# Fitting a helical minibinder to a thioredoxin family protein

A methionine, long, flexible and oily, sits midway along a helix of the target, a thioredoxin family protein from Bacillaceae. The binder has 81 residues. Every structure and binding outcome here is computed, and none is measured.

Target: MTLQEWELSEFQENVEGKKTFAYYLYTPMCGTCQVASKMLEVAKELTPDFIIGKSDLNFVPLLANRYEVESVPCLIIFEDGYPIDKIYAFRSVPDLLEKLNREKL

Starting design: GKKEELKMLLNALAAAFAVALLKKGIDLSEDELKDAFKDYVKDFFKENEDFGEEYYEEFSDDDFDEMIKEMRKLMKFLKKR

Predicted structure:
């Protein structure tokens, strides 16, 4: 299952809509980003109702400053439109599921 | 680095393999799971030029043992759902 690529406007709609979702920021020239993307795809398959979108940071550069994104890959968890966690360490799929579901495995 | 990427990739493959087994209703012993997963990983690297088939040899037996533990934990969690 591939993650949906979001334009900036789609991201903004989820924030303004007070949605709970995960937002994945990457760049094409990032090797770990390719693997992190695969990890997230497996996690999404296991929690299909959780909204996950992604963007190439090169197309949404203002978001790096706004959310203080220090590196890629980066996963930002939003709750009711507010960022509540930033994840740079993609250690395991179970770890990601705990972050997405906010429950311990 | 490359070693970190390989460990992340092994974990992604382990999770995908565990899901596939659950969907098919296949129940394997720990030793059978390890042997089957090793074959799955070997086949992945053989078929995917982006990662290079020689990288399979970078994984230690301990790496596979760790993944078996992670897979069993994940499968137990999913069976409760």
């Amino acid at each position: 299952m591939t993650l949906q690529e979001w334009e900036l406007s789609e991201f903004q709609e989820n924030v303004e809509g007070k949605k709970t979702f995960a937002y994945y920021l990457y760049t094409p020239m990032c090797g770990t980003c390719q693997v992190a993307s695969k990890m997230l795809e497996v996690a999404k398959e296991l929690t299909p109702d959780f909204i996950i979108g992604k963007s190439d940071l090169n197309f949404v550069p203002l978001l790096a400053n706004r959310y203080e994104v220090e590196s890629v890959p980066c996963l930002i968890i939003f709750e009711d439109g507010y960022p509540i966690d930033k994840i740079y360490a993609f250690r395991s799929v179970p770890d990601l599921l705990e972050k997405l579901n906010r429950e311990k495995l | 680095g490359k070693k970190e990427e390989l460990k992340m990739l092994l974990n992604a493959l382990a999770a995908a393999f565990a899901v596939a087994l659950l969907k098919k209703g296949i129940d394997l012993s720990e030793d059978e799971l390890k042997d089957a997963f090793k074959d799955y990983v070997k086949d992945f690297f053989k078929e995917n030029e982006d990662f290079g088939e020689e990288y399979y040899e970078e994984f230690s037996d301990d790496d596979f043992d760790e993944m078996i533990k992670e897979m069993r934990k994940l499968m137990k969690f999913l069976k409760k759902r």

Each round makes replacements in the working design, the best binder so far, and is judged against it.

## Helix 1 and the binder's tail end

Problem. Do V19I and F77Y weaken or strengthen the predicted grip?

Solution. They strengthen it, and both are kept. The starting design has no reliable placement on the target. Now Ile19, in helix 1, rests on target Leu46, while Tyr77, in helix 4, lies against target Leu97 and Leu105 and hydrogen-bonds to target Glu103. An extra carbon and a new hydroxyl could each help.

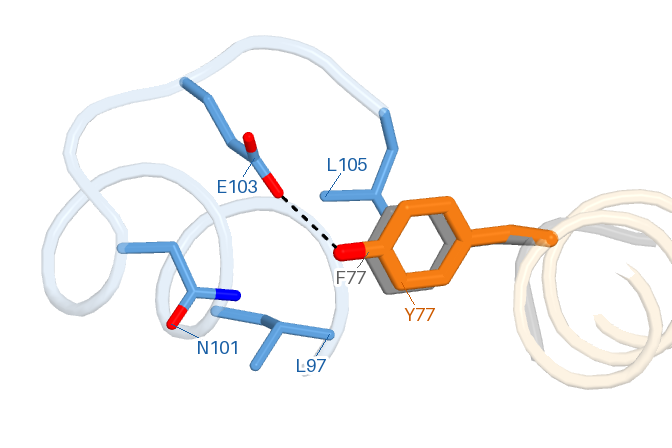
Close-up of F77Y with target Leu97, Asn101, Glu103 and Leu105 (old side chain gray, new orange, target blue). In every panel, a dashed line is a polar contact in that particular model; the discussion ignores those that don't recur across predictions.

Problem. Should we expect Y77L and R81L to leave binding intact or change it?

Solution. They change the prediction greatly for the worse and are dropped. Leucine can supply neither Tyr77's hydrogen bond nor the one from the binder's terminal Arg81 to the backbone of target Leu46. The binder's placement becomes uncertain.

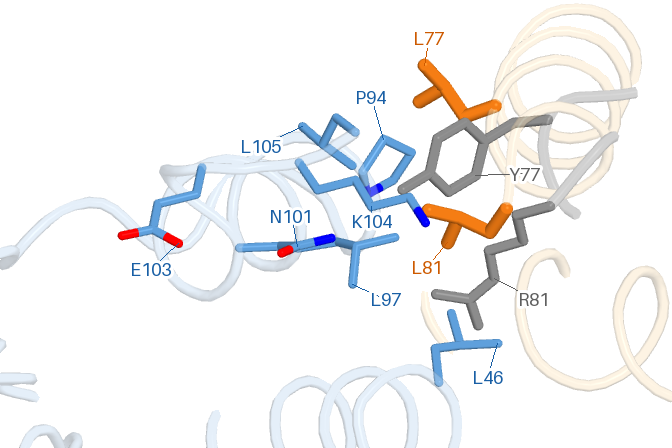
Y77L and R81L with target Leu46, Pro94, Leu97, Asn101, Glu103, Lys104 and Leu105.

Problem. How does the K23N and Y77F variant compare with the working design?

Solution. It is predicted to bind more weakly, without a dependable position, and is discarded. Lys23, in helix 1, forms a salt bridge with target Glu45 that neutral asparagine cannot, and phenylalanine lacks Tyr77's hydroxyl. Either loss may be responsible.

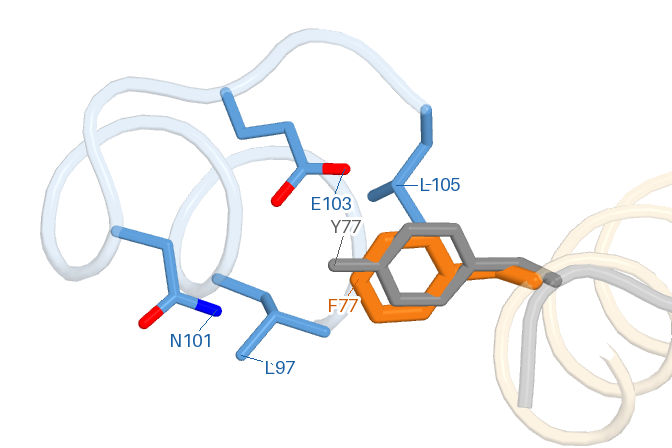
Y77F with target Leu97, Asn101, Glu103 and Leu105.

## Along the target's methionine-bearing helix

Problem. Do E5R and L9F improve, impair or maintain binding?

Solution. They are predicted to impair it severely and are dropped. Early in helix 1, Glu5 sits against target Gly31 and Thr32, hydrogen-bonding to the latter's backbone, while Leu9 grazes target Val35. With a reversed charge and a bulky ring, no trustworthy arrangement emerges.

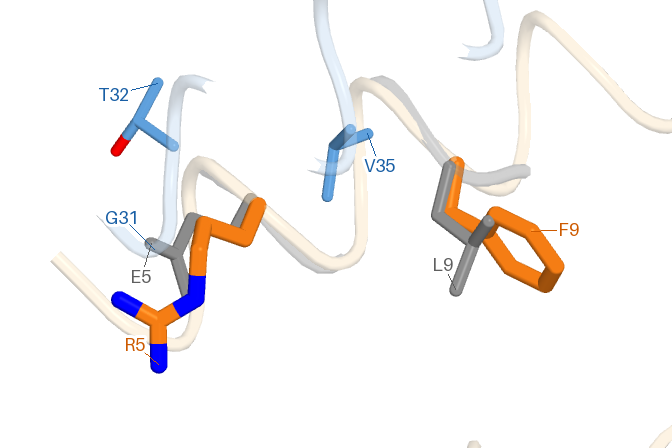
E5R and L9F with target Gly31, Thr32 and Val35.

Problem. Does E5Y alone loosen or tighten the modelled grip?

Solution. It loosens it and leaves the placement in doubt, so Glu5 stays. A large neutral ring is probably a poor substitute for a carboxylate at target Thr32.

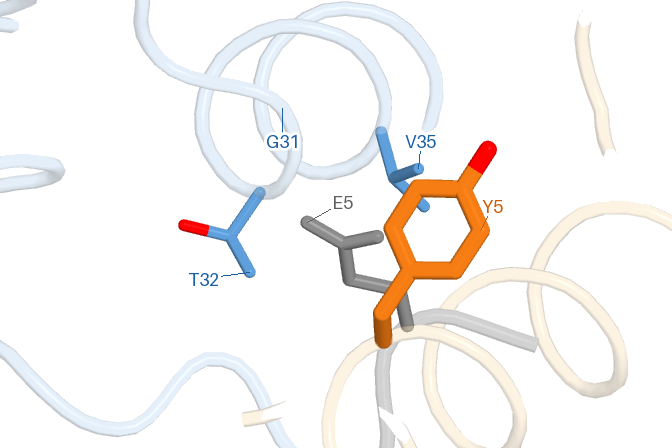
E5Y with target Gly31, Thr32 and Val35.

Problem. Should binding be expected to change with A12R and A16P?

Solution. Yes, the prediction is far worse, and neither is kept. Ala12 nestles against target Met39, and Ala16 brushes target Val42. Arginine may crowd the methionine, and proline tends to break helices, but with no reliable docking these remain guesses.

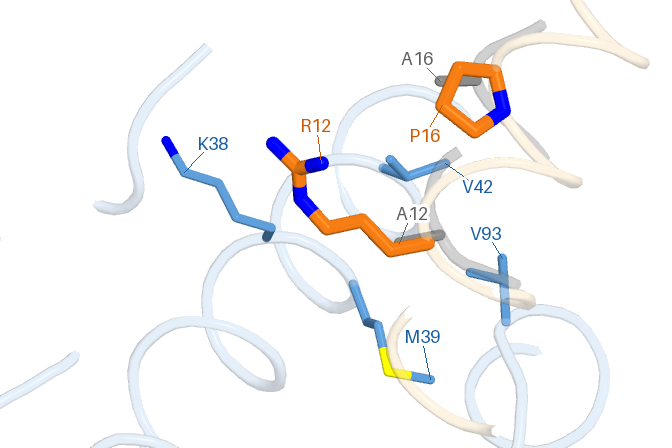
A12R and A16P with target Lys38, Met39, Val42 and Val93.

## Across helices 4 and 1

Problem. How does the K73I variant bind relative to the working design?

Solution. It binds more tightly in the model, and Ile73 is adopted. Neither side chain at this helix 4 position touches the target consistently, so the contacts do not explain the gain.

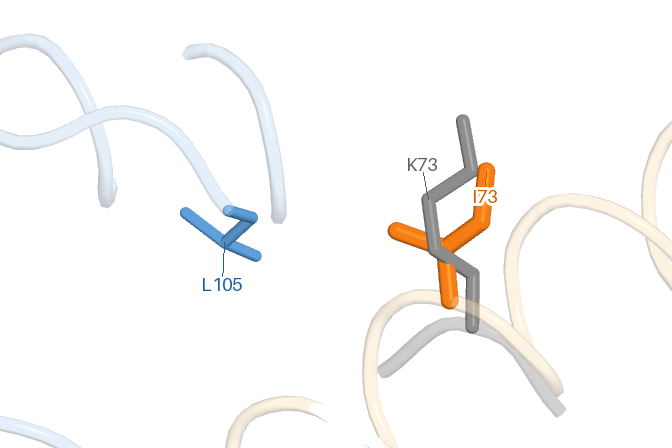
K73I with target Leu105.

Problem. Are L13I and A16L likely to improve, impair or maintain binding?

Solution. They improve predicted binding and are carried forward. Leu16 settles onto target Val42, which alanine scarcely reaches, although binder Glu5 slips off target Gly31. Position 13 has no lasting contact either way. The fuller hydrophobic fit is a plausible cause, but it is not tested alone.

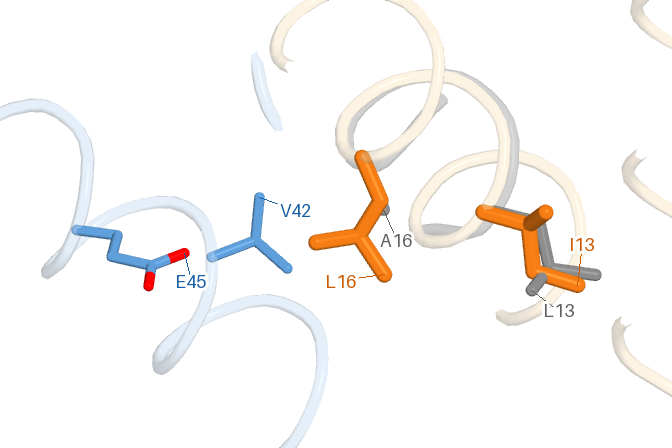
A16L and L13I with target Val42 and Glu45.

Problem. Do E66Q and E70D, both in helix 4, weaken or strengthen the computed grip?

Solution. They strengthen it and join the working design. Glu70 only skims target Ser92 and Pro94, whereas the shorter Asp70 sits against Pro94. Position 66 has no regular partner before or after. Binder Asn11 also gains target Met39, and Ile73 gains target Leu105, suggesting that the pair lets the whole binder seat better.

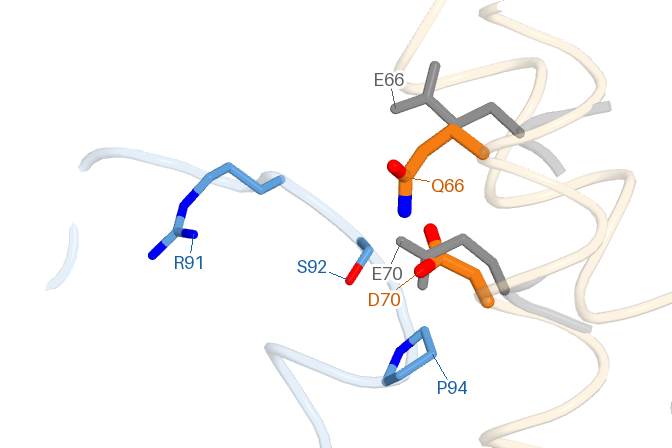
E70D and E66Q with target Arg91, Ser92 and Pro94.

## Around target Thr32 and the binder's outskirts

Problem. Should we expect E5M and D50L to preserve binding or alter it?

Solution. They alter the prediction for the worse and are set aside. Glu5 by now touches target Gly31 again and hydrogen-bonds to both backbone and side chain of target Thr32. Met5 keeps the packing and adds target Val35 but forfeits that bonding, and binder Ala12 loses target Met39. Loop position 50 stays without a steady partner.

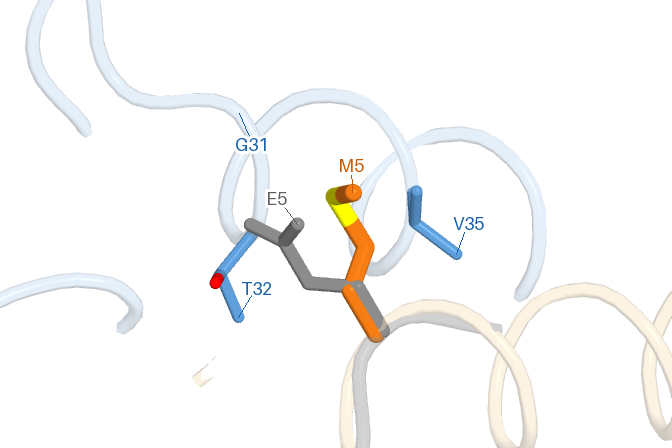
E5M with target Gly31, Thr32 and Val35.

Problem. How does E5M combined with D70T compare with the working design?

Solution. Predicted binding is weaker, and the pair is rejected. Met5 again trades hydrogen bonding for target Val35, while Thr70 keeps target Pro94. Binder Ile73 and Leu74 gain Pro94, and Lys23 regains its salt bridge to target Glu45, but binder Leu74 and Arg81 both leave target Leu46. The new contacts apparently fail to repay the losses.

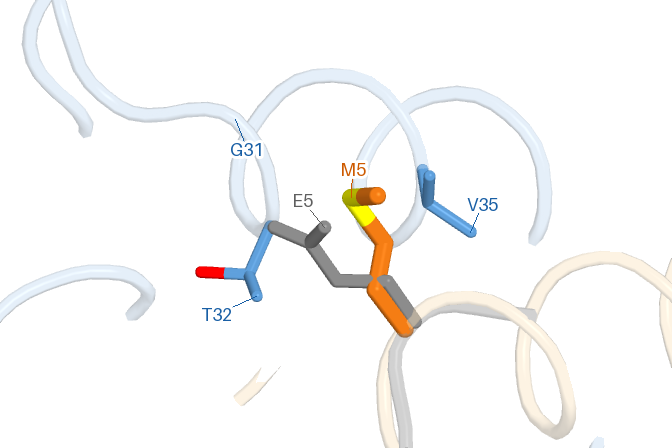
E5M with target Gly31, Thr32 and Val35.

Problem. Do L33M, in helix 2, and N48D, in a loop, improve, impair or maintain binding?

Solution. They are predicted to impair it and are dropped. Neither position holds onto the target before or after, so the contacts offer no explanation.

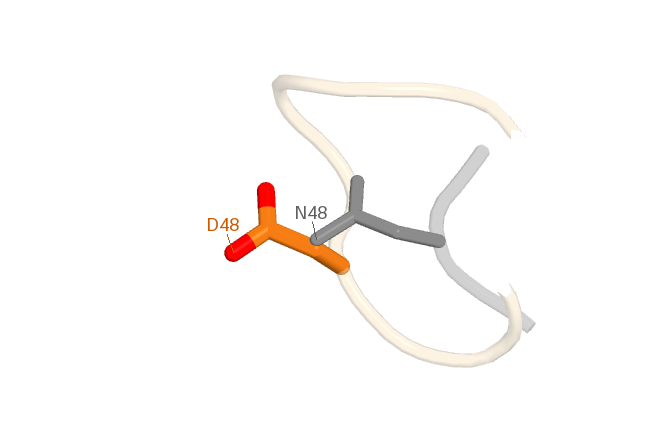
N48D, with no target residue near enough to draw.

Problem. Does E5L weaken or strengthen the modelled hold?

Solution. It weakens it greatly, so Glu5 remains. Leu5 touches target Val35 but abandons target Gly31 and Thr32, and binder Asn11 and Ala12 both lose target Met39. This lone replacement suggests that the polar anchor helps position the following turns of helix 1.

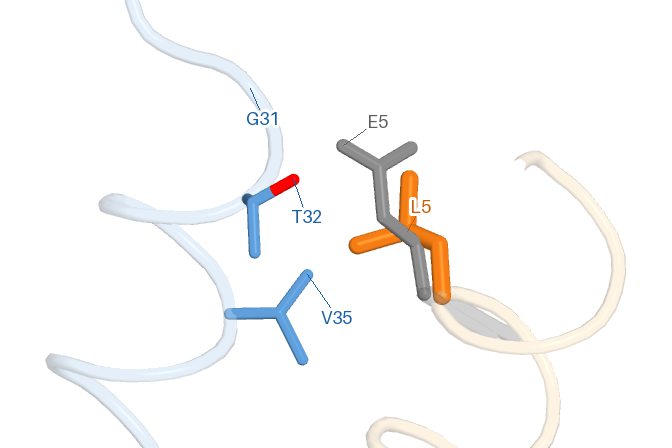
E5L with target Gly31, Thr32 and Val35.

## From target Val42 back to Thr32

Problem. Should L16I be expected to change binding?

Solution. No, the prediction is about the same, and Leu16 stays. Isoleucine covers target Val42 too, so either shape seems to serve. Binder Ala12 loses target Met39 at no evident cost.

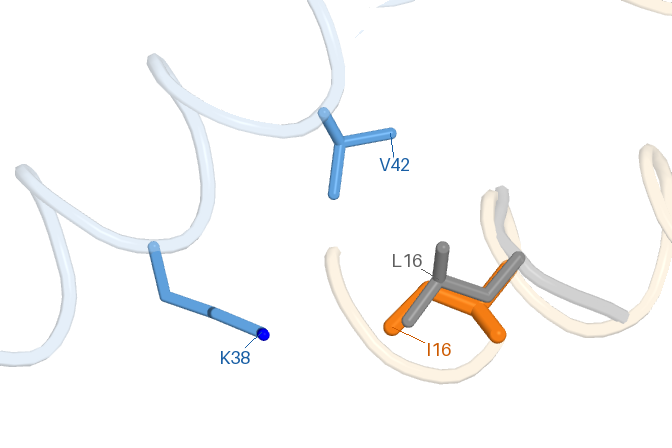
L16I with target Lys38 and Val42.

Problem. How does the L9I and A12Q variant bind beside the working design?

Solution. It is predicted to bind more weakly and is discarded. Ile9 meets target Val35 more fully than leucine does, but Gln12 touches target Lys38 in place of Met39. A longer polar side chain may fit poorly here, though Ile9 could share the blame.

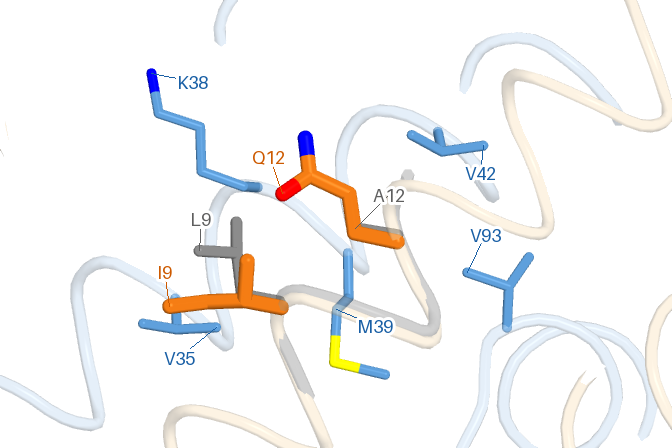
A12Q and L9I with target Val35, Lys38, Met39, Val42 and Val93.

Problem. Does E5D improve, impair or maintain binding?

Solution. It roughly maintains predicted binding, and Glu5 is retained. Asp5 gives up target Gly31 and the backbone hydrogen bond, yet still touches and hydrogen-bonds to target Thr32. Keeping a carboxylate there appears to matter more than its reach.

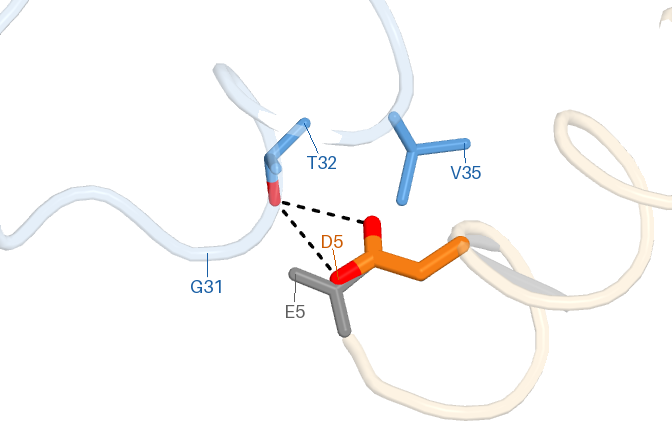
E5D with target Gly31, Thr32 and Val35.

## The whole interface

The best design carries L13I, A16L, V19I, E66Q, E70D, K73I and F77Y. It is predicted to bind far better than the start, with a confidently modelled interface.

Final design: GKKEELKMLLNAIAALFAIALLKKGIDLSEDELKDAFKDYVKDFFKENEDFGEEYYEEFSDDDFDQMIKDMRILMKYLKKR

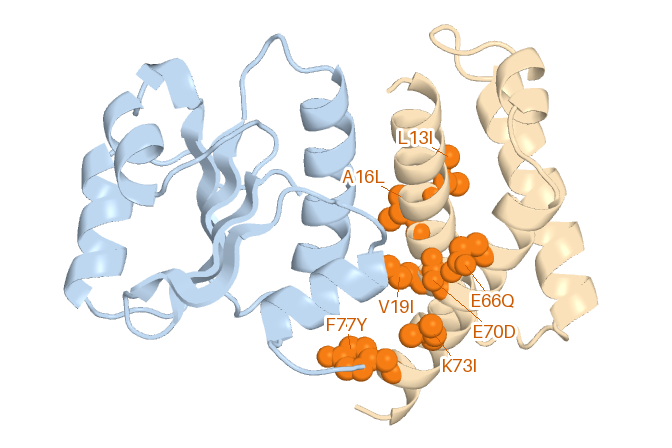
The final complex, with target pale blue, binder pale orange and side chains that differ from the start as orange spheres.

The predictions favor a hydrophobic stripe on binder helix 1. Met8 covers target Thr32, Val35, Ala36 and Met39, small Ala12 and Ala15 meet target Met39 and Val93, and leucine or isoleucine at position 16 covers target Val42. Binder Ile19, Leu74 and Leu78 gather around target Leu46. From helix 4, Asp70 rests on target Pro94, and Ile73 and Tyr77 on target Leu105.

Polar groups pin this surface in place. The models favor an acid at binder position 5 for target Thr32. Binder Asn11 and Arg81 hydrogen-bond to the backbones of target Val93 and Leu46, and Tyr77 now bonds to target Asn101.

The clearest thing to avoid is leucine or tyrosine at position 5. On the weaker evidence of paired replacements, the predictions also discourage methionine or arginine there, long polar side chains at 12, proline at 16, and stripping the polar groups from 23, 77 or 81.